# Side-chain substitutions in a minibinder against a four-helix bundle protein

An arginine stood out at the binding site, its long, charged side chain bordering a largely hydrophobic helical surface. The site belonged to a four-helix bundle protein from Candidatus Brocadiales, and an 86-residue minibinder engaged it mainly through its second helix. All structures and outcomes described here were computed, not measured.

Target sequence: MNDFRDLIVWQKAMGLFEDVVKDAEKFPNTEVSRIISNQVLRSVSSVSANIAEGYGRRKGKEYEQYLYISRGSANESIDWYEKLKRLNYIS

Starting binder sequence: MTLEEYKKAAAKALAALTKYEKILKKLKKADKKGKLSKSEILYKEAVFIYIMLTLLSYYENYHKSHNISRDEVPPEAKKWLYGDDD

The predicted pose of the binder on its target:
Amino acid sequence: MNDFRDLIVWQKAMGLFEDVVKDAEKFPNTEVSRIISNQVLRSVSSVSANIAEGYGRRKGKEYEQYLYISRGSANESIDWYEKLKRLNYIS
Amino acid sequence: MTLEEYKKAAAKALAALTKYEKILKKLKKADKKGKLSKSEILYKEAVFIYIMLTLLSYYENYHKSHNISRDEVPPEAKKWLYGDDD
Repeated sequence: MNDFRDLIVWQKAMGLFEDVVKDAEKFPNTEVSRIISNQVLRSVSSVSANIAEGYGRRKGKEYEQYLYISRGSANESIDWYEKLKRLNYIS
Repeated sequence: MTLEEYKKAAAKALAALTKYEKILKKLKKADKKGKLSKSEILYKEAVFIYIMLTLLSYYENYHKSHNISRDEVPPEAKKWLYGDDD
């Protein structure tokens, strides 16, 4: 069946999400770490979610909008990883 | 966006995907410590996904706007976007 799960970019976005979850499990047990984890996980999960949302709307004008939102979330995830690196949460 | 500008942007994105795929393969192969969650690998995966989304947006959006069939997408790009030949 043809759906968003056949898109390689969605599959990779899910893989990124799973890997980020594994990293987040290693973060310190602090209030700051909880806030950061929530934001990182929200950001990376939005990548795959917006691909799926856009795919459902690919017949209309909205597909491009959701792909742009997904791309923005990928950039936000990169920004979070830069922050995590500077905080020594990851190597 | 003109057809020529679209083709240039798509080609640039495709070249970047090829470059990042090679970098990621080397990093994963060289990193035998079992720490595939290292920031550099995940960072480059996020950039790779960003470039794939750029490519997908160009082909899917342009396809709808200009009646370009999926068969007219270059084979290498089709492989990255859809994972099959047709």

In each round, substitutions were made in the best design so far, the incumbent, and the variant was compared with it. Target residues are identified as such, and all others belong to the binder.

## 1. S37P and W80Y

Following S37P and W80Y, the complex was predicted to be more stable. Loop residue S37 had no persistent partner, whereas P37 rested against target S91 and may have stiffened the loop. In helix 3, W80 had grazed target I8 and K12, while Y80 grazed target I8 and V9. The two effects could not be separated, and both substitutions were carried forward.

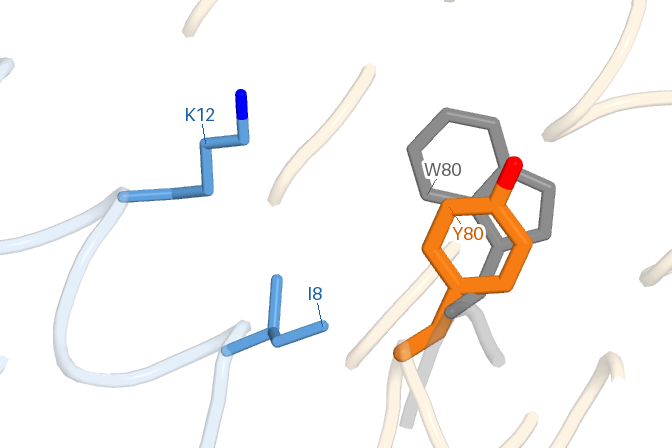
W80Y is shown with the old side chain in gray, the new one in orange, and target I8 and K12 in blue. Only one of the repeated predictions is pictured each time, with dashes for its possible hydrogen bonds; some don't hold up in repeat predictions, and the text doesn't count them.

## 2. E45A and D85L

E45A with D85L was flagged for a predicted loss of affinity. Alanine removed a helix 2 carboxylate from beside the like-charged target D19, but only brushed target L16. Loop position 85 had no lasting contact in either form. K64 lost its packing against target K61, though the contacts did not clearly explain the decline. The incumbent was retained.

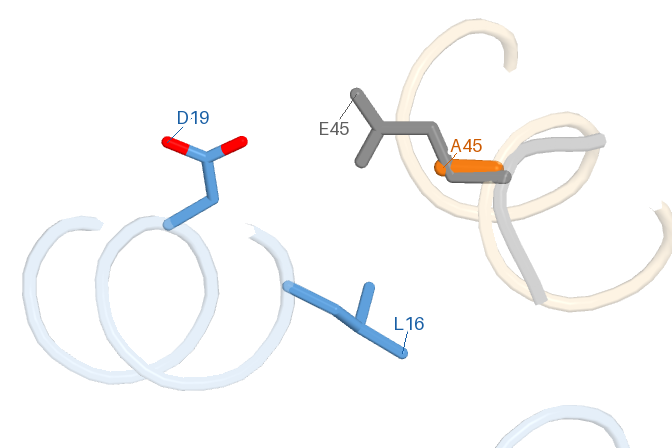
E45A is shown with target L16 and D19.

## 3. Y50D

The prediction for Y50D was that binding would probably be little affected. In helix 2, Y50 had lain against target R71 and N75, and aspartate instead formed a salt bridge with target R71. Charge pairing may have compensated for the lost ring packing. The substitution was not adopted.

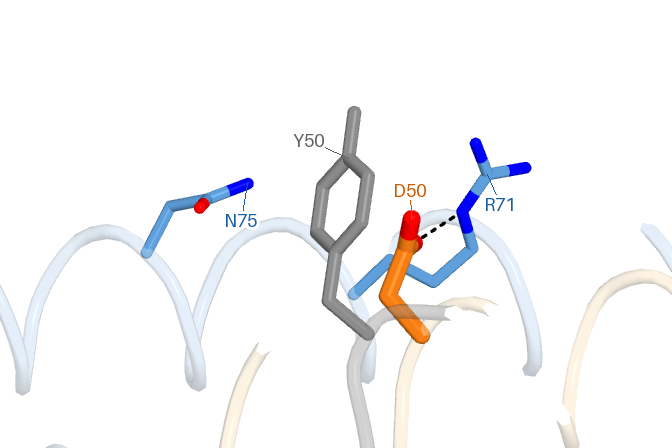
Y50D is shown with target R71 and N75.

## 4. F48K and D84M

With F48K and D84M, binding was expected to be comparable. Like the phenylalanine before it, K48 in helix 2 leaned on target K12, although it brought like charges together. Its methylene groups perhaps stood in for the ring. Loop position 84 remained without a steady partner, and the incumbent stood.

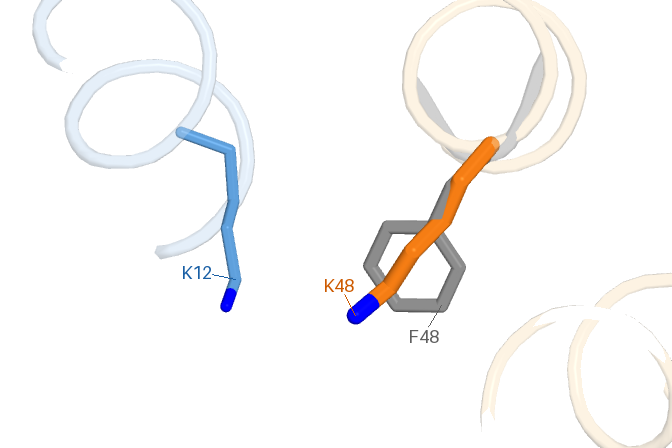
F48K is shown with target K12.

## 5. L53Y and E60Q

The L53Y/E60Q variant was predicted to bind far less tightly than the incumbent and was dropped. In helix 2, L53 had nestled among target V9, I51, S70 and R71, and E60 had lain against target Y63. The variant could not be placed reliably, so its contacts were unknown. Tyrosine may have been too bulky for the leucine site, though E60Q could also have contributed.

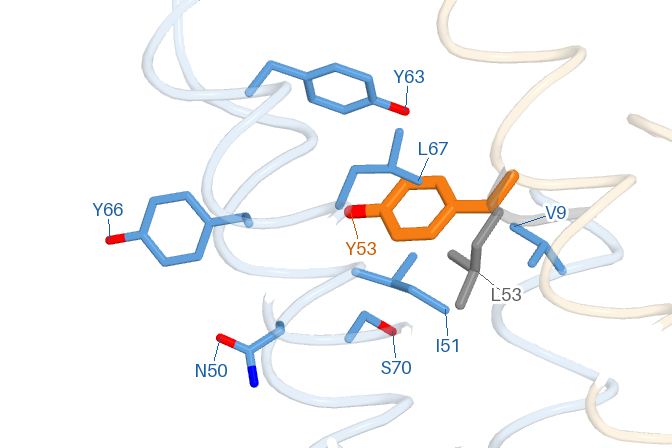
L53Y is shown with target residues including V9, I51, L67 and S70.

## 6. E45H and I49L

Following E45H and I49L, the modelled complex was far less stable, and neither substitution was kept. I49, in helix 2, had packed against target K12 and L16, while E45 had sat near target D19. No dependable binding geometry emerged. Leucine matches isoleucine in size, so branching may have mattered at position 49, but the histidine could not be ruled out as the cause.

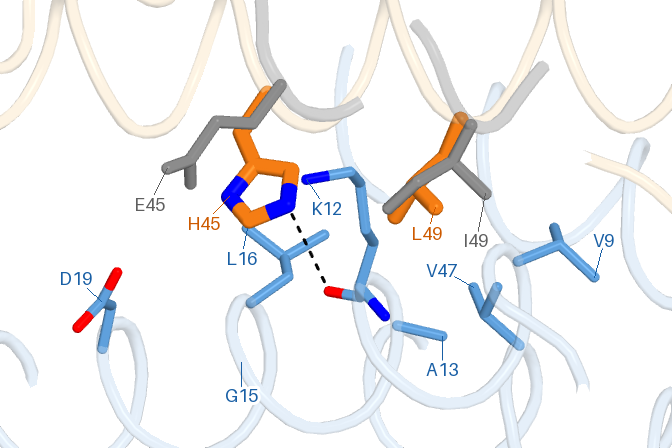
I49L and E45H are shown with target residues including K12, A13, L16 and D19.

## 7. F48Y and M52R

F48Y with M52R was flagged for lower predicted affinity and set aside. F48 had contacted target K12, and M52, one helical turn along, had covered target I8 and V9. The variant's placement was uncertain. A charged arginine would plausibly suit those aliphatic partners poorly, although its effect was not isolated.

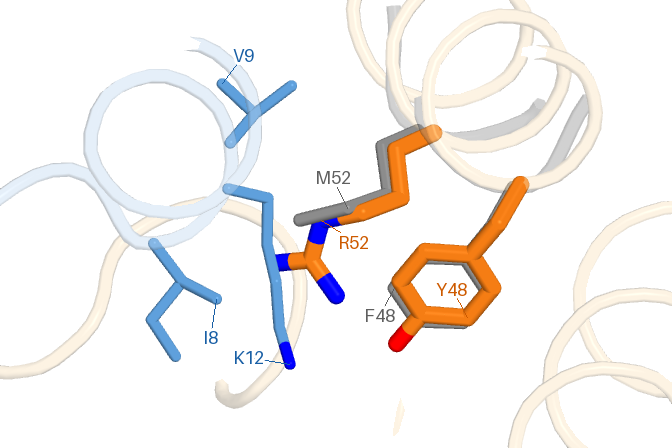
M52R and F48Y are shown with target I8, V9 and K12.

## 8. T54Y and E60L

For T54Y and E60L, the prediction was that binding would probably be compromised. T54, in helix 2, had hydrogen-bonded to target R71, whereas tyrosine only packed against it. L60 kept the contact with target Y63 and added target L67. The lost hydrogen bond may have outweighed the extra nonpolar contact, or removing the glutamate may itself have been costly. The incumbent remained.

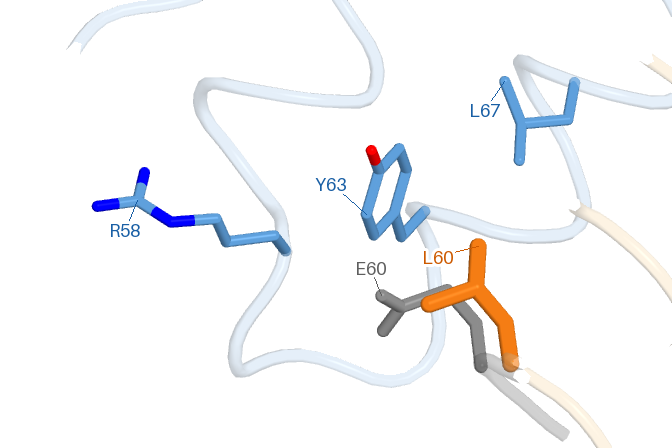
E60L is shown with target R58, Y63 and L67.

## 9. I49Y and L53K

With I49Y and L53K, binding was expected to be far poorer, and the pair was discarded. Aliphatic side chains had met target K12 and L16 from position 49, and target V9, I51, S70 and R71 from position 53. No trustworthy arrangement was obtained for their replacements. Crowding by the ring and burial of the lysine charge were both plausible causes.

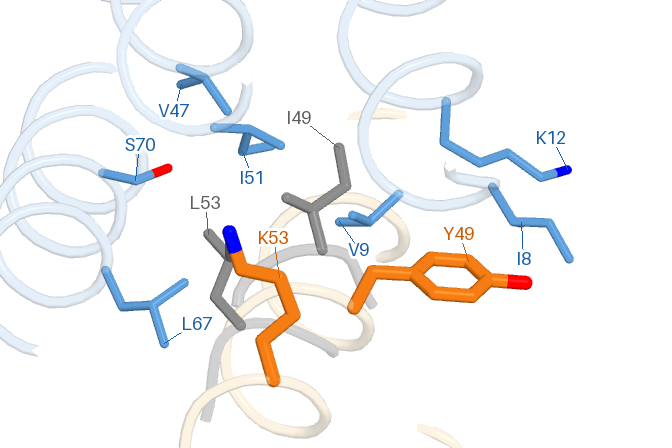
L53K and I49Y are shown with target residues including V9, K12, I51 and S70.

## 10. K38H and Y50N

The K38H/Y50N variant was predicted to bind about as tightly as the incumbent. At the start of helix 2, H38 hydrogen-bonded to target D23, against which lysine had packed. N50 gave up the tyrosine's packing against target R71 and N75 for a hydrogen bond to the latter. These polar contacts apparently brought no net benefit, and neither substitution was retained.

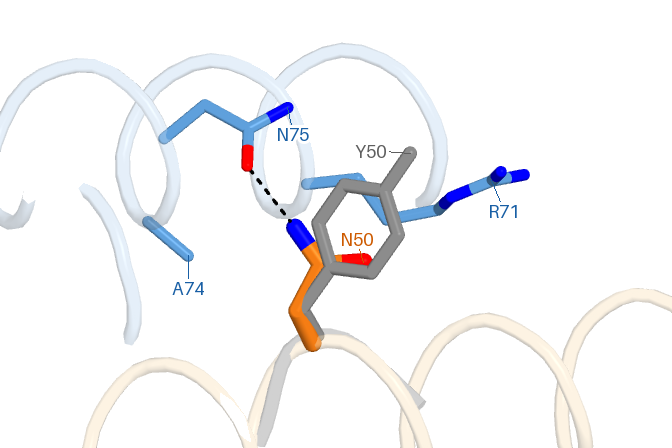
Y50N is shown with target R71, A74 and N75.

## 11. Y50W and Y80F

Following Y50W and Y80F, the computed complex was about equally stable. Tryptophan spread across target R71, A74 and N75 and hydrogen-bonded to the asparagine. F80 still skimmed target I8 but no longer reached target V9. The broader contact at position 50 gave no evident advantage in this pairing, and the incumbent stayed.

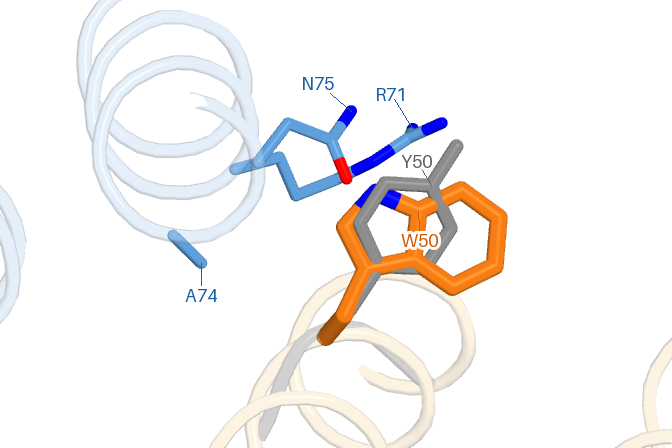
Y50W is shown with target R71, A74 and N75.

## 12. I49F and E60V

I49F with E60V was flagged for a large predicted loss of affinity and was not carried forward. I49 had fitted against target K12 and L16, and E60 against target Y63, but the variant's geometry was too uncertain to assign contacts. As in rounds 6 and 9, position 49 may have needed the shape of isoleucine, though a second substitution again clouded the inference.

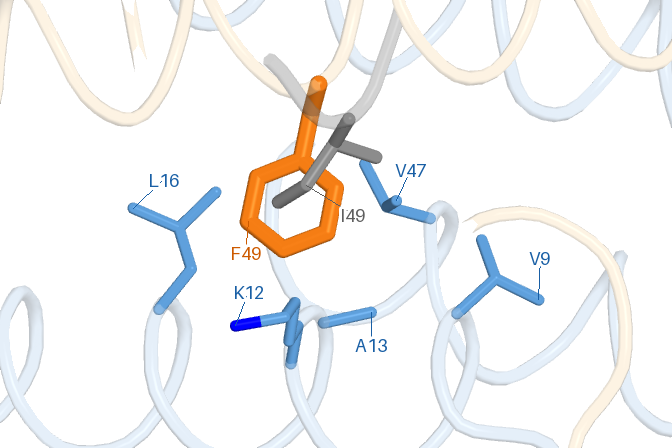
I49F is shown with target V9, K12, A13, L16 and V47.

## 13. L53A and L81M

With L53A and L81M in place, modelling indicated that binding would probably be weakened. Alanine still touched target R71 but no longer reached target V9, I51 or S70. In helix 3, M81 formed a backbone-to-backbone hydrogen bond with target I8, where L81 had only brushed target L7. An underfilled site at position 53 seemed the likelier cause, and the incumbent was kept.

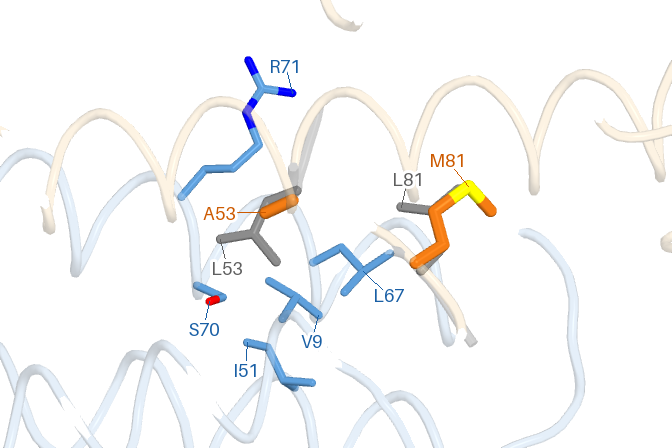
L53A and L81M are shown with target V9, I51, L67, S70 and R71.

## 14. M52L

The M52L variant was predicted to bind more tightly than the incumbent and replaced it. Methionine had lain against target I8 and V9, whereas leucine met target V9 and K12. Elsewhere, the L81 backbone hydrogen-bonded to that of target I8, and E45 no longer sat close to target D19. The gain was attributable to this substitution alone, perhaps because leucine offered a nonpolar surface with less flexibility to lose on binding.

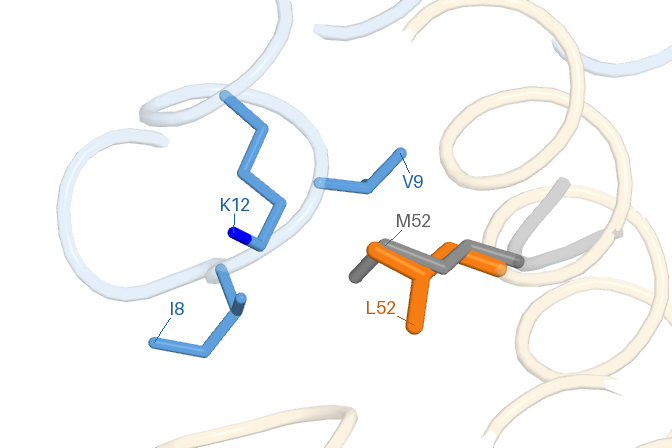
M52L is shown with target I8, V9 and K12.

## 15. L42T and L56K

Following L42T and L56K, both in helix 2, predicted stability was essentially unchanged. T42 kept contact with target D19 and Y81, exchanged target L16 for target V20, and hydrogen-bonded to target D23. K56 preserved the contact with target L67 and extended to target V9 and Y63. These additions may have been offset by the loss of hydrogen bonds from S39 and L81 to the target backbone. Neither substitution was adopted.

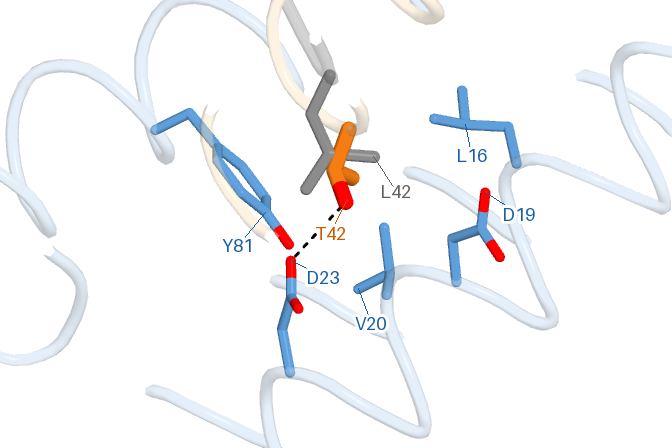
L42T is shown with target L16, D19, V20, D23 and Y81.

## 16. Y50T and R70H

Y50T with R70H was flagged for a predicted gain in affinity, and the variant became the incumbent. Threonine stayed against target R71 but left target N75. Loop residue R70 had grazed target N2 and D6, whereas H70 had no stable partner. E45 gained a salt bridge with target K12, and I49 reached target A13. The helix may thus have seated better, though neither substitution could be credited alone.

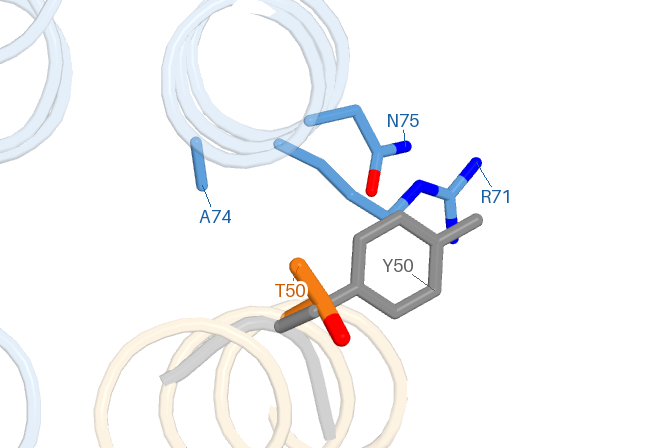
Y50T is shown with target R71, A74 and N75.

## 17. F48M and L53F

With F48M and L53F, binding was expected to be much poorer, so the incumbent stood. F48 had rested on target K12, and L53 among target V9, I51, S70 and R71. The variant had no reliable placement. As with tyrosine in round 5, an aromatic ring may not have fitted at position 53, although F48M was not tested separately.

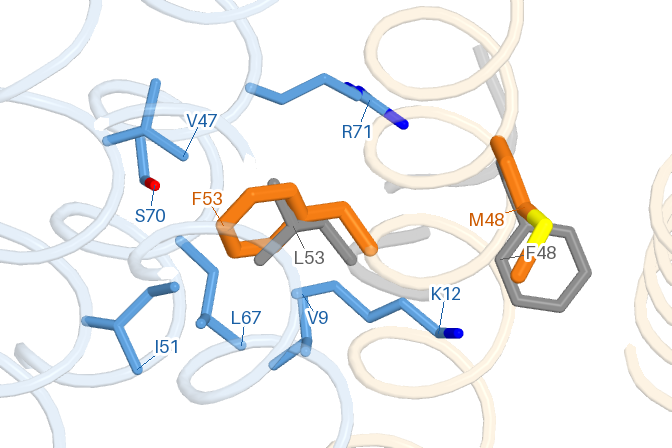
L53F and F48M are shown with target residues including V9, K12, I51, S70 and R71.

## 18. L56M and L81I

For L56M and L81I, the prediction was that binding would probably stay about the same. M56 added target L7 and V9 to the existing contact with target L67. I81 only grazed target L7, and the backbone hydrogen bond to target I8 disappeared, as did the packing of Y82 against target M1 and L7. Gains and losses seemed to cancel, and the pair was not kept.

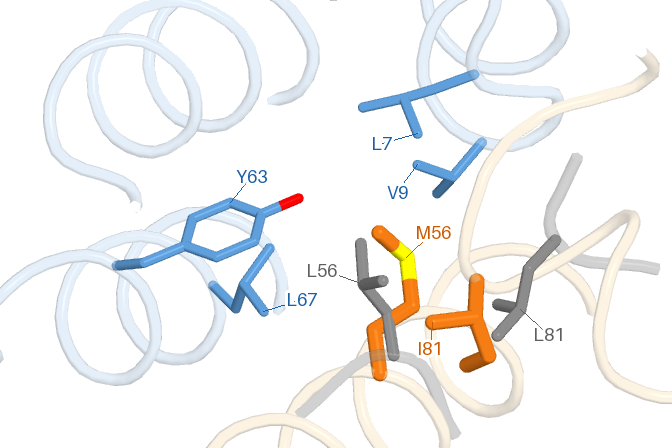
L56M and L81I are shown with target L7, V9, Y63 and L67.

## 19. Y58D and H70R

The Y58D/H70R variant was predicted to bind more tightly than the incumbent and was adopted. Neither position 58 in helix 2 nor loop position 70, now restored to arginine, contacted the target steadily before or after. S57, however, gained packing against target L67 and Y68. K64 traded hydrogen bonds to the backbone of target R58 and G60 for a salt bridge with target E64, while E45 lost its bridge to target K12. The benefit was presumably indirect, and its origin was unresolved.

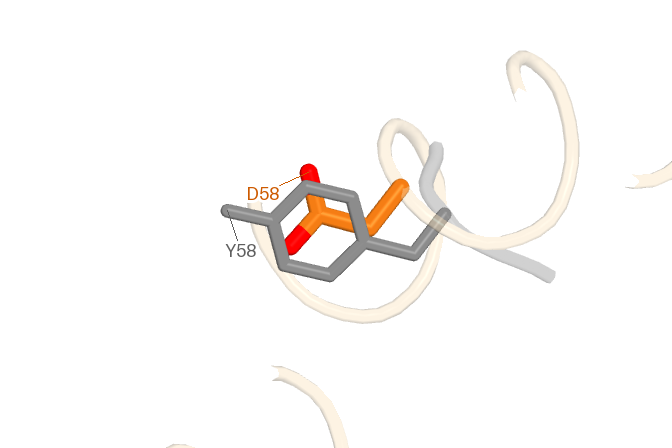
Y58D is shown alone, with no target residue close enough to be drawn.

## The resulting design and the target's preferences

The round 19 variant was the best overall and was predicted to bind far better than the starting design. It carried S37P, Y50T, M52L, Y58D and W80Y.

Final binder sequence: MTLEEYKKAAAKALAALTKYEKILKKLKKADKKGKLPKSEILYKEAVFITILLTLLSDYENYHKSHNISRDEVPPEAKKYLYGDDD

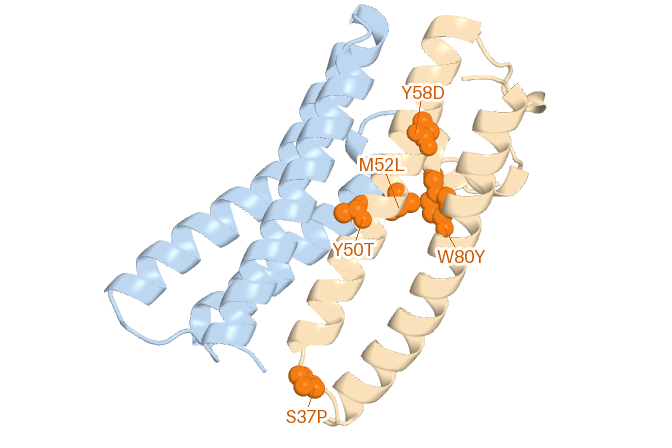
The final complex is shown with the target in pale blue, the binder in pale orange, and side chains that differ from the start as orange spheres.

The predictions favored an aliphatic core on helix 2: isoleucine at position 49 against target K12, A13 and L16, leucine at 52 against target I8 and V9, and leucine at 53 among target V9, I51, S70 and R71. Around this core, the best design placed L42 against target L16 and Y81, and Y43 and A46 against target I78. Its polar contacts included hydrogen bonds from T54 to target R71 and from S39 to the backbone of target S91, while N61 and K64 engaged target E64.

Position 50 accepted small, acidic and aromatic side chains, and positions 42, 48 and 56 each tolerated a polar replacement. P37, T50, D58 and Y80 were favored, though each arrived with a second substitution.

With the same caveat about paired changes, the predictions argued against replacing I49, even with leucine, and against a ring, a lysine or an alanine at position 53. They also disfavored variants with arginine at 52, tyrosine at 54 or a replacement for E60. Overall, they favored closely fitting aliphatic side chains at the center of the interface, with polar contacts preserved around them.